User: The target is a carboxypeptidase regulatory-like domain-containing protein from Planctomycetota.

Target sequence: MTLTRRAAVAALFVLTCSALSCGGPKRKPTYPTEGTLLLAGKPVGGVTVFLYSTDANETEPTHPFATTNPDGTFSLTTSAQNDGAPAGEYIVTLLYEPLDSPLARAKGKPPTFDKKYSDPKTSPLRAKIENKPKNTLDPFDVR

Starting minibinder: NEELERMRRQLQQIMEQFQYLMRSAAEAAAAGGNPEEQLRVLQQLRQMMERYMERYLREIRRQQQ

The predicted pose of the binder on its target:
């Protein structure tokens, strides 16, 4: 038995295992995805971005989500922190969690979005996530 | 009543993602893996569900006045 035969067998085994792994797991692969949220042209933080899958044939829909940073940027999470989202098309909803504290109430009204953005039935926001190493969404500029 | 329906749909999305992650964590554990990453995300979703449920209940009380 020569070293070249053992190397060929090991290479075949690795290829076979890879093919089996590709056909096995129930979890869909995710693709890192970043985006930016603007309110009337200005970055807004503390907003929950929640994606609603539009794939009618999907038996196990996913809802990737994020919370915007103070600079308005966000990175989607589906199964593990910042792992992105499965490839596909999504309705994007914006959920704002206003502060319920005496100080926040005394400072005046928190920023508000049109309520249409908070509902997958009415939101016009869309995201398309492709099978590639990094997705950068066009900025969402809402009123 | 339309506002309550909107909030209910928001909760439904959070609950569906939570259920997805519960299944994903169970699958990872059954395959001999470590589901720690899924469990961390599950904690985030649980906290989100609690906040949005409280918002929903608060709106119900407001509309009953």
């Amino acid at each position: 038995m020569t070293l070249t035969r053992r190397a060929a067998v090991a290479a075949l085994f690795v290829l076979t295992c890879s093919a089996l792994s590709c056909g096995g797991p129930k979890r869909k692969p995710t693709y890192p995805t970043e985006g930016t949220l603007l309110l009337a042209g200005k970055p807004v933080g503390g907003v929950t971005v929640f994606l609603y899958s539009t794939d009618a044939n999907e038996t196990e829909p996913t809802h990737p989500f994020a919370t915007t940073n103070p600079d308005g940027t966000f990175s989607l999470t589906t199964s593990a922190q910042n792992d992105g989202a499965p490839a596909g098309e999504y309705i994007v909803t914006l959920l704002y969690e206003p502060l319920d504290s005496p100080l926040a109430r005394a400072k005046g009204k928190p920023p508000t979005f049109d309520k249409k953005y908070s509902d997958p039935k009415t939101s016009p926001l869309r995201a398309k996530i492709e099978n590639k190493p990094k997705n950068t969404l066009d900025p969402f500029d809402v009123r | 009543n339309e506002e309550l329906e909107r909030m209910r749909r928001q909760l439904q999305q959070i609950m569906e993602q939570f259920q997805y992650l519960m299944r994903s964590a169970a699958e990872a554990a059954a395959a001999g893996g470590n589901p720690e990453e899924q469990l961390r995300v599950l904690q985030q979703l649980r906290q989100m569900m609690e906040r949005y449920m409280e918002r929903y209940l608060r709106e119900i009380r407001r509309q009953q006045q």

Advisor: All structures and binding effects here are computed, not measured.

User: The first mutant swaps binder Gln13 to Asp, Gln17 to Arg and Val41 to Ala. On the target, Gln13 touches Phe50, Tyr52 and His63; Gln17 touches His63, Phe65 and Thr78; and Val41 touches Phe65, Thr77, Ser79 and Ala80. Which way, if any, does binding move?

Advisor: Upward, in the prediction, so all three swaps carry forward. Asp13 hydrogen-bonds to target Tyr52, and Ala41 meets target Gln81. Arg17 lies against target Phe50, His63 and Phe65 and hydrogen-bonds to the Leu51 and His63 backbones. Its long side chain and polar tip may suit this aromatic patch, though no swap is isolated.

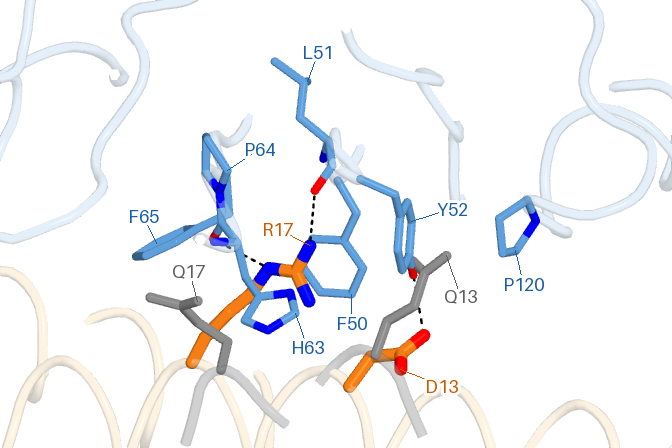
Gln17 to Arg and Gln13 to Asp near target Phe50, Tyr52 and His63, with old side chains gray, new ones orange and target residues blue. Each close-up shows one of several predicted models, with close polar atoms joined by dashes; the text follows the consensus of the predictions, so the two can differ.

User: Rank Asp13 to Glu, Tyr20 to Val and Arg51 to Glu against the best design so far. Asp13 touches target Phe50 and Tyr52, Tyr20 touches target Arg27, Thr78 and Ser79, and Arg51 grazes target Glu97.

Advisor: The best design so far is predicted to bind far more strongly. Glu13 keeps the same partners, but Val20 only brushes target His63 and Glu51 has no lasting contact. Losing Tyr20's ring and its hydrogen bond to target Arg27 is a likely cause.

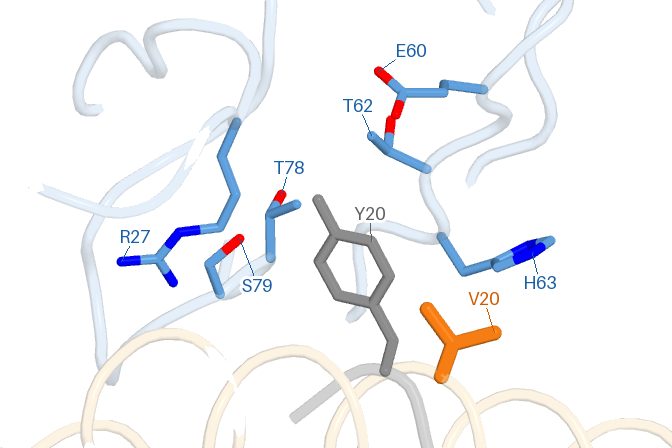
Tyr20 to Val near target Arg27, His63 and Thr78.

User: Would Asp13 to Gln, Arg23 to Glu and Glu37 to Asp compromise the hold? Asp13 bonds to target Tyr52, Arg23 sits near the like-charged target Arg27, and Glu37 touches target Ala80 and Gln81.

Advisor: Unlikely; the modelled hold stays about the same, and the swaps are not kept. Gln13 and Asp37 preserve the hydrogen bonds. Glu23 forms a salt bridge with target Arg27, with no evident net benefit.

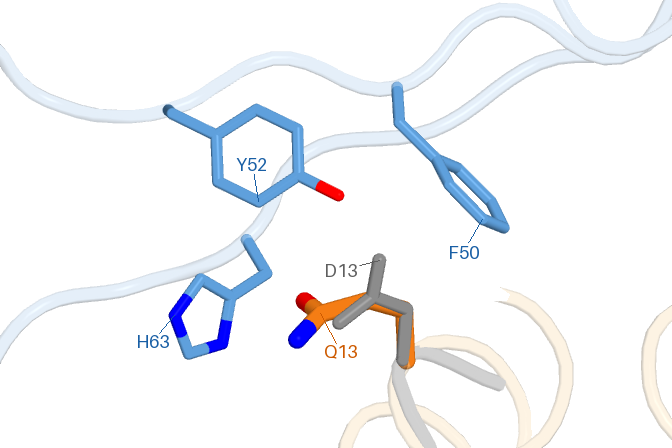
Asp13 to Gln near target Phe50 and Tyr52.

User: Would Tyr20 to Gln, Arg40 to His and Arg51 to Ala loosen the hold? Tyr20 bonds to target Arg27, Arg40 touches target Gln81, and Arg51 grazes target Glu97.

Advisor: Yes, the predicted hold loosens greatly. The binder shifts, with Gln20 bonding to the target's Pro61 backbone, His40 still at target Gln81 and Ala51 out of contact. Suspicion again falls on the missing Tyr20 ring.

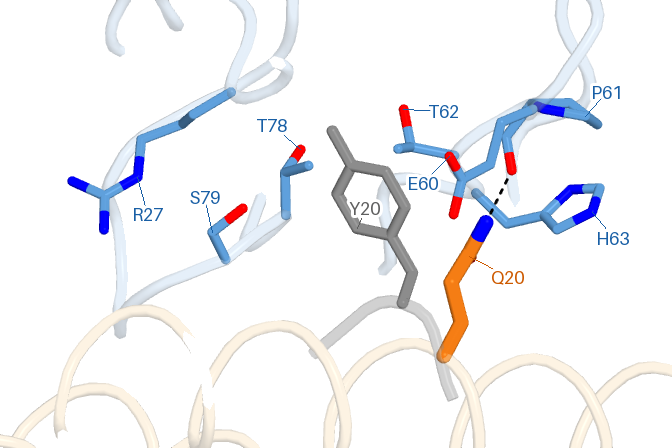
Tyr20 to Gln near target Arg27 and Pro61.

User: My colleague thinks predicted binding is poorer for a mutant with Arg17 to Glu, Gln44 to His and Tyr52 to Phe. Arg17 covers the aromatic patch, Gln44 touches target Phe65 and Thr67, and binder Tyr52 touches target Thr48, Leu95 and Glu97. Do you agree?

Advisor: Yes, predicted binding is far poorer, and no reliable placement emerges. Glutamate cannot donate arginine's hydrogen bonds, and phenylalanine lacks a hydroxyl for target Thr48; either might contribute.

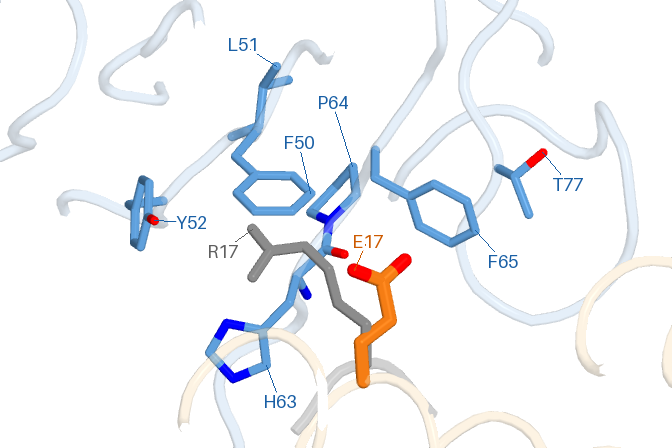
Arg17 to Glu, overlaid on the earlier pose, near target Phe50, His63 and Phe65.

User: Any penalty from Asp13 to Gln, Leu21 to Thr and Ser24 to Ala? Asp13 bonds to target Tyr52, Leu21 touches target Phe65 and Ser79, and Ser24 bonds to that serine's backbone.

Advisor: None is predicted, and no bonus either. Gln13 keeps the same partners, Thr21 makes only glancing contacts, and Ala24 rests against target Arg27 and Ser79. Gains and losses may cancel.

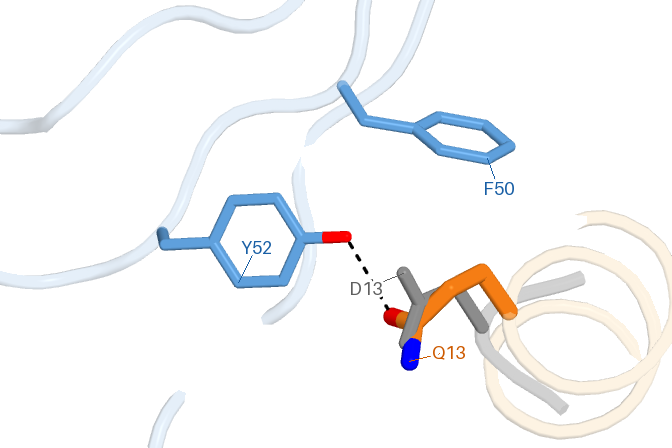
Asp13 to Gln beside target Phe50 and Tyr52.

User: Which way do Asp13 to Phe, Arg17 to Leu and Arg51 to Tyr move binding? Asp13 and Arg17 share target Phe50, while Arg51 grazes target Glu97.

Advisor: Sharply downward in the prediction, with no dependable bound arrangement. Leucine cannot reproduce Arg17's hydrogen bonds, suggesting that hydrophobicity alone does not satisfy the patch.

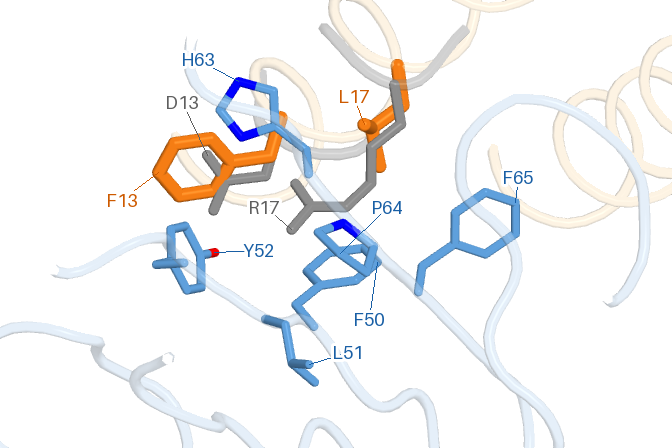
Arg17 to Leu and Asp13 to Phe, overlaid on the earlier pose, near target Phe50, Tyr52 and His63.

User: Rank Ile14 to Leu, Arg40 to His and Arg51 to Tyr against the best design so far. The old residues touch target Phe50, Gln81 and, faintly, Glu97, respectively.

Advisor: The best design so far is computed to be far stronger, and the mutant's position is uncertain. Isoleucine's shape may matter, or Tyr51 may be awkward; the contacts don't settle it.

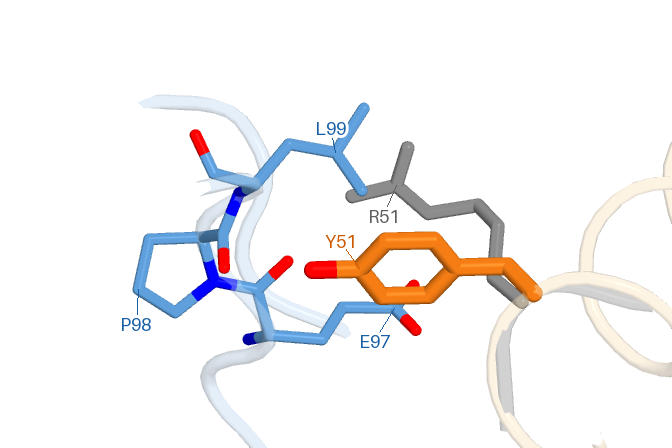
Arg51 to Tyr, overlaid on the earlier pose, near target Glu97, Pro98 and Leu99.

User: Would Asp13 to Ile, Arg23 to Lys and Arg51 to Ala compromise the hold? Asp13 touches target Phe50 and Tyr52, and the arginines lie near target Arg27 and Glu97.

Advisor: Unlikely; the predicted hold is comparable, although the binder sits differently. Ile13 meets target Asp119, while Lys23 and Ala51 lack stable partners. Neither Asp13 nor Arg51 seems indispensable.

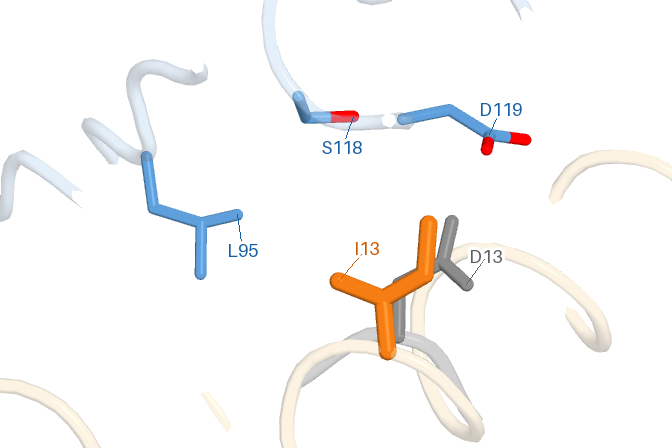
Asp13 to Ile, with the old binder overlaid on the new pose, near target Leu95, Ser118 and Asp119.

User: Would Leu21 to Trp, Gln38 to Ser and Tyr52 to Asn loosen the hold? Leu21 touches target Phe65 and Ser79, Gln38 touches target Ala80, and binder Tyr52 bonds to target Thr48.

Advisor: Yes, the modelled hold is far looser, without a trustworthy pose. Tryptophan may be too bulky here, and asparagine offers less packing surface than tyrosine.

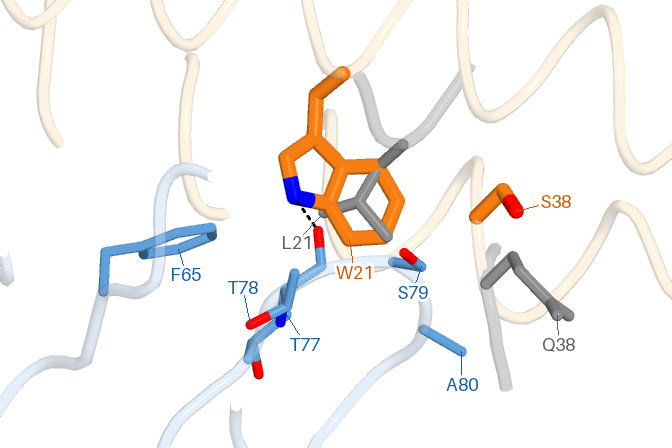
Leu21 to Trp and Gln38 to Ser near target Phe65, Ser79 and Ala80.

User: My colleague expects poorer binding from Ile14 to Thr, Glu27 to Lys and Arg40 to Glu. The old residues meet target Phe50, Arg27 and Gln81, respectively. Do you agree?

Advisor: Yes, predicted binding is much poorer, and the new contacts are unresolved. Lys27 plausibly turns a salt bridge into repulsion, while Thr14 gives target Phe50 a less hydrophobic partner.

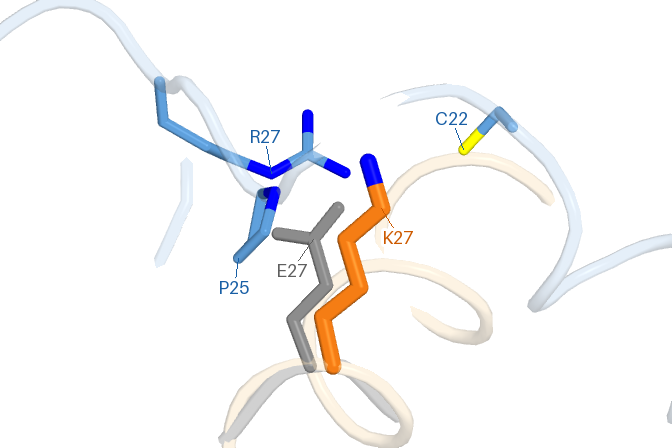
Glu27 to Lys, overlaid on the earlier pose, near target Pro25 and Arg27.

User: Any penalty from Gln38 to His, Arg40 to Ala and Tyr52 to Leu? The first two touch target Ala80 and Gln81, and binder Tyr52 spans target Thr48, Leu95 and Glu97.

Advisor: Yes, a penalty is predicted. His38 adds a hydrogen bond to the target's Ser79 backbone as binder Ser24 loses its own. Ala40 skims target Gln81, and Leu52 retains only target Leu95, so thinner packing may be responsible.

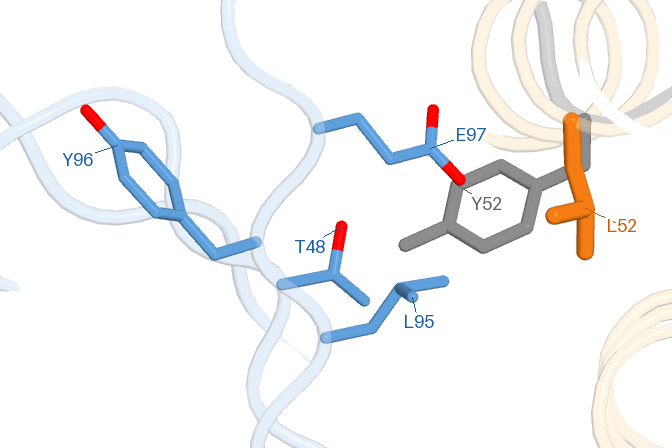
Binder Tyr52 to Leu near target Thr48, Leu95 and Glu97.

User: Which way do Asp13 to Glu, Glu16 to Asp and Glu27 to Ala move binding? Asp13 bonds to target Tyr52, Glu16 brushes target His63, and Glu27 pairs with target Arg27.

Advisor: Steeply downward, as computed. Glu13 keeps the same partners, but Asp16 and Ala27 find none, and binder Tyr20 also loses target Arg27. Releasing that arginine is the likeliest explanation.

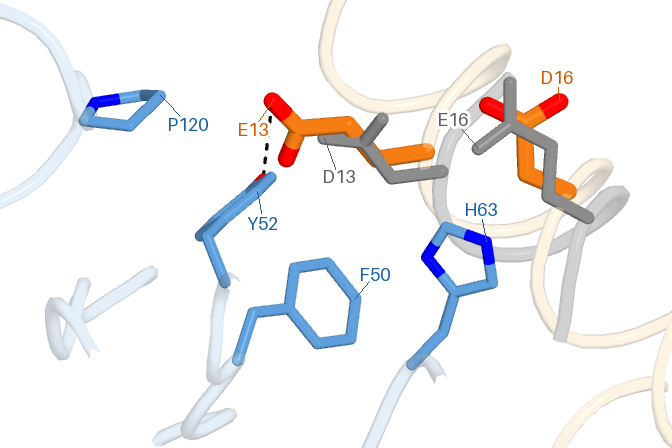
Asp13 to Glu and Glu16 to Asp near target Phe50, Tyr52 and His63.

User: Rank Glu37 to Asp, Met48 to Pro and Tyr52 to Leu against the best design so far. Glu37 touches target Ala80 and Gln81, Met48 touches target Thr48, Phe50 and Phe65, and binder Tyr52 bonds to target Thr48.

Advisor: They look equivalent in the prediction. Asp37 keeps the same contacts, Pro48 skims target Thr48 and Leu95, and Leu52 meets target Leu95 and Glu97. Proline usually disrupts helices, but new contacts elsewhere, at target His63 and Pro64, may compensate.

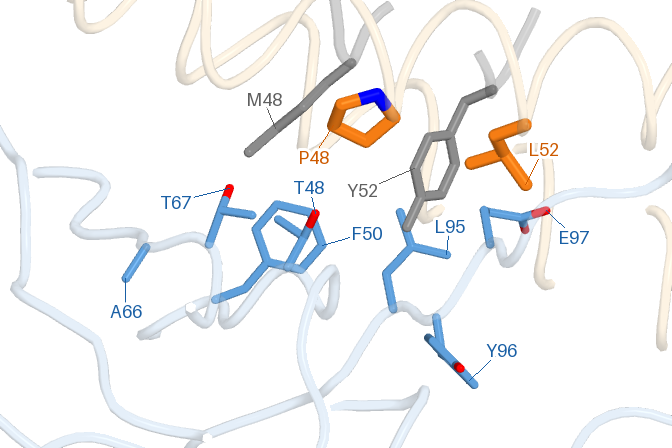
Binder Tyr52 to Leu and Met48 to Pro near target Thr48, Phe50 and Leu95.

User: Would Asp13 to Trp, Gln38 to Asn and Tyr52 to Val compromise the hold? The old residues' target partners include Tyr52, Ala80 and Thr48, respectively.

Advisor: Yes, severely, in the prediction. Trp13 meets target Tyr52 and Pro120, Asn38 bonds to the target's Ser79 backbone, and Val52 hardly reaches target Glu97. The cost may also reflect binder Glu3 and Tyr20 losing their bonds to target Lys115 and Arg27.

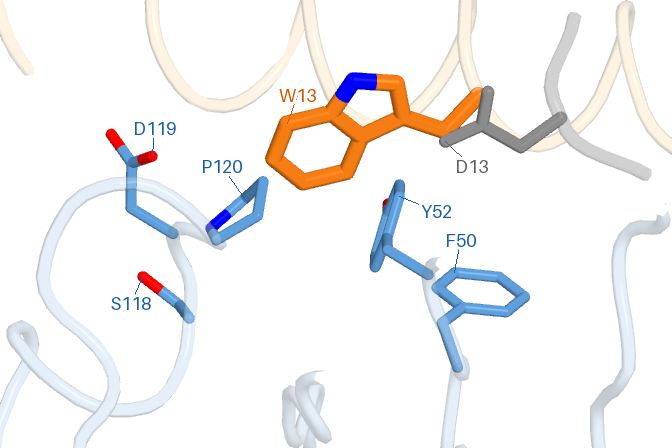
Asp13 to Trp near target Tyr52 and Pro120.

User: Would Arg17 to Pro, Leu45 to Phe and Arg51 to Glu loosen the hold? Arg17 and Leu45 share target Phe65, and Arg51 grazes target Glu97.

Advisor: Yes, it is expected to loosen greatly, and no convincing complex emerges. Proline removes Arg17's hydrogen-bonding tip and may kink the first helix.

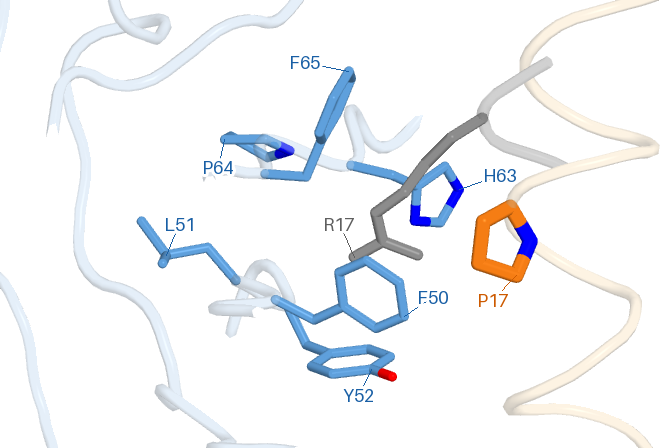
Arg17 to Pro, overlaid on the earlier pose, near target Phe50, His63 and Phe65.

User: My colleague expects poorer binding from Leu21 to Val, Arg23 to Glu and Ser24 to Ala. Leu21 touches target Phe65 and Ser79, Arg23 lies near target Arg27, and Ser24 bonds to target Ser79. Do you agree?

Advisor: No, predicted binding is far stronger, and these swaps are kept. Val21 rests on target Ser79, Ala24 meets target Arg27 and Ser79, and Glu23 just reaches that arginine. Relieved repulsion and compact nonpolar packing may work together, since Glu23 and Ala24 each also occur in a mutant with no predicted gain.

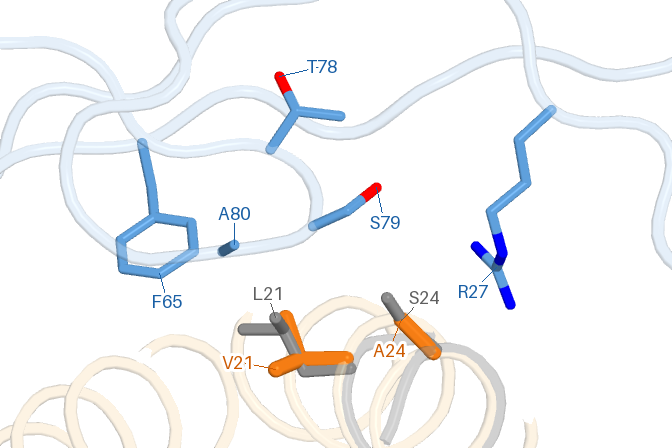
Leu21 to Val and Ser24 to Ala near target Arg27, Phe65 and Ser79.

User: Which design is best overall, and what does this target want?

Advisor: That last mutant, predicted to bind far better than the start. It carries Gln13 to Asp, Gln17 to Arg, Leu21 to Val, Arg23 to Glu, Ser24 to Ala and Val41 to Ala.

Final sequence: NEELERMRRQLQDIMERFQYVMEAAAEAAAAGGNPEEQLRALQQLRQMMERYMERYLREIRRQQQ

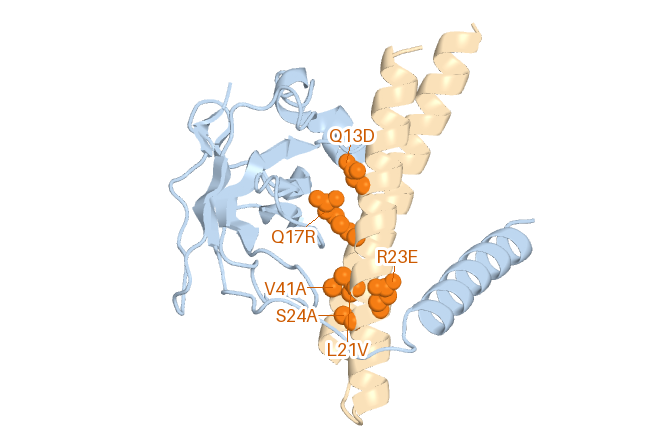
The final complex, with the target pale blue, the binder pale orange and side chains that differ from the start as orange spheres.

Because swaps come in groups, individual roles are inferred. The predictions favor binder Arg17 across target Phe50, His63 and Phe65, hydrogen-bonding to the backbone, with hydrophobic binder Ile14, Leu45 and Met48 on the same patch. Around target Arg27 and Ser79, they favor binder Tyr20, acidic Glu27 and Glu23, and compact Val21 and Ala24. Binder Tyr52 links target Thr48 and Leu95, though leucine is tolerated in one combination. At the edges, binder Glu3 pairs with target Lys115, and binder Arg55 and Arg58 with target Glu97.

Binder position 13 can accept glutamine or isoleucine, and 37 aspartate. The predictions argue against replacing binder Ile14, Arg17 or Tyr20, putting a bulky ring at 21, or removing the negative charge at 27.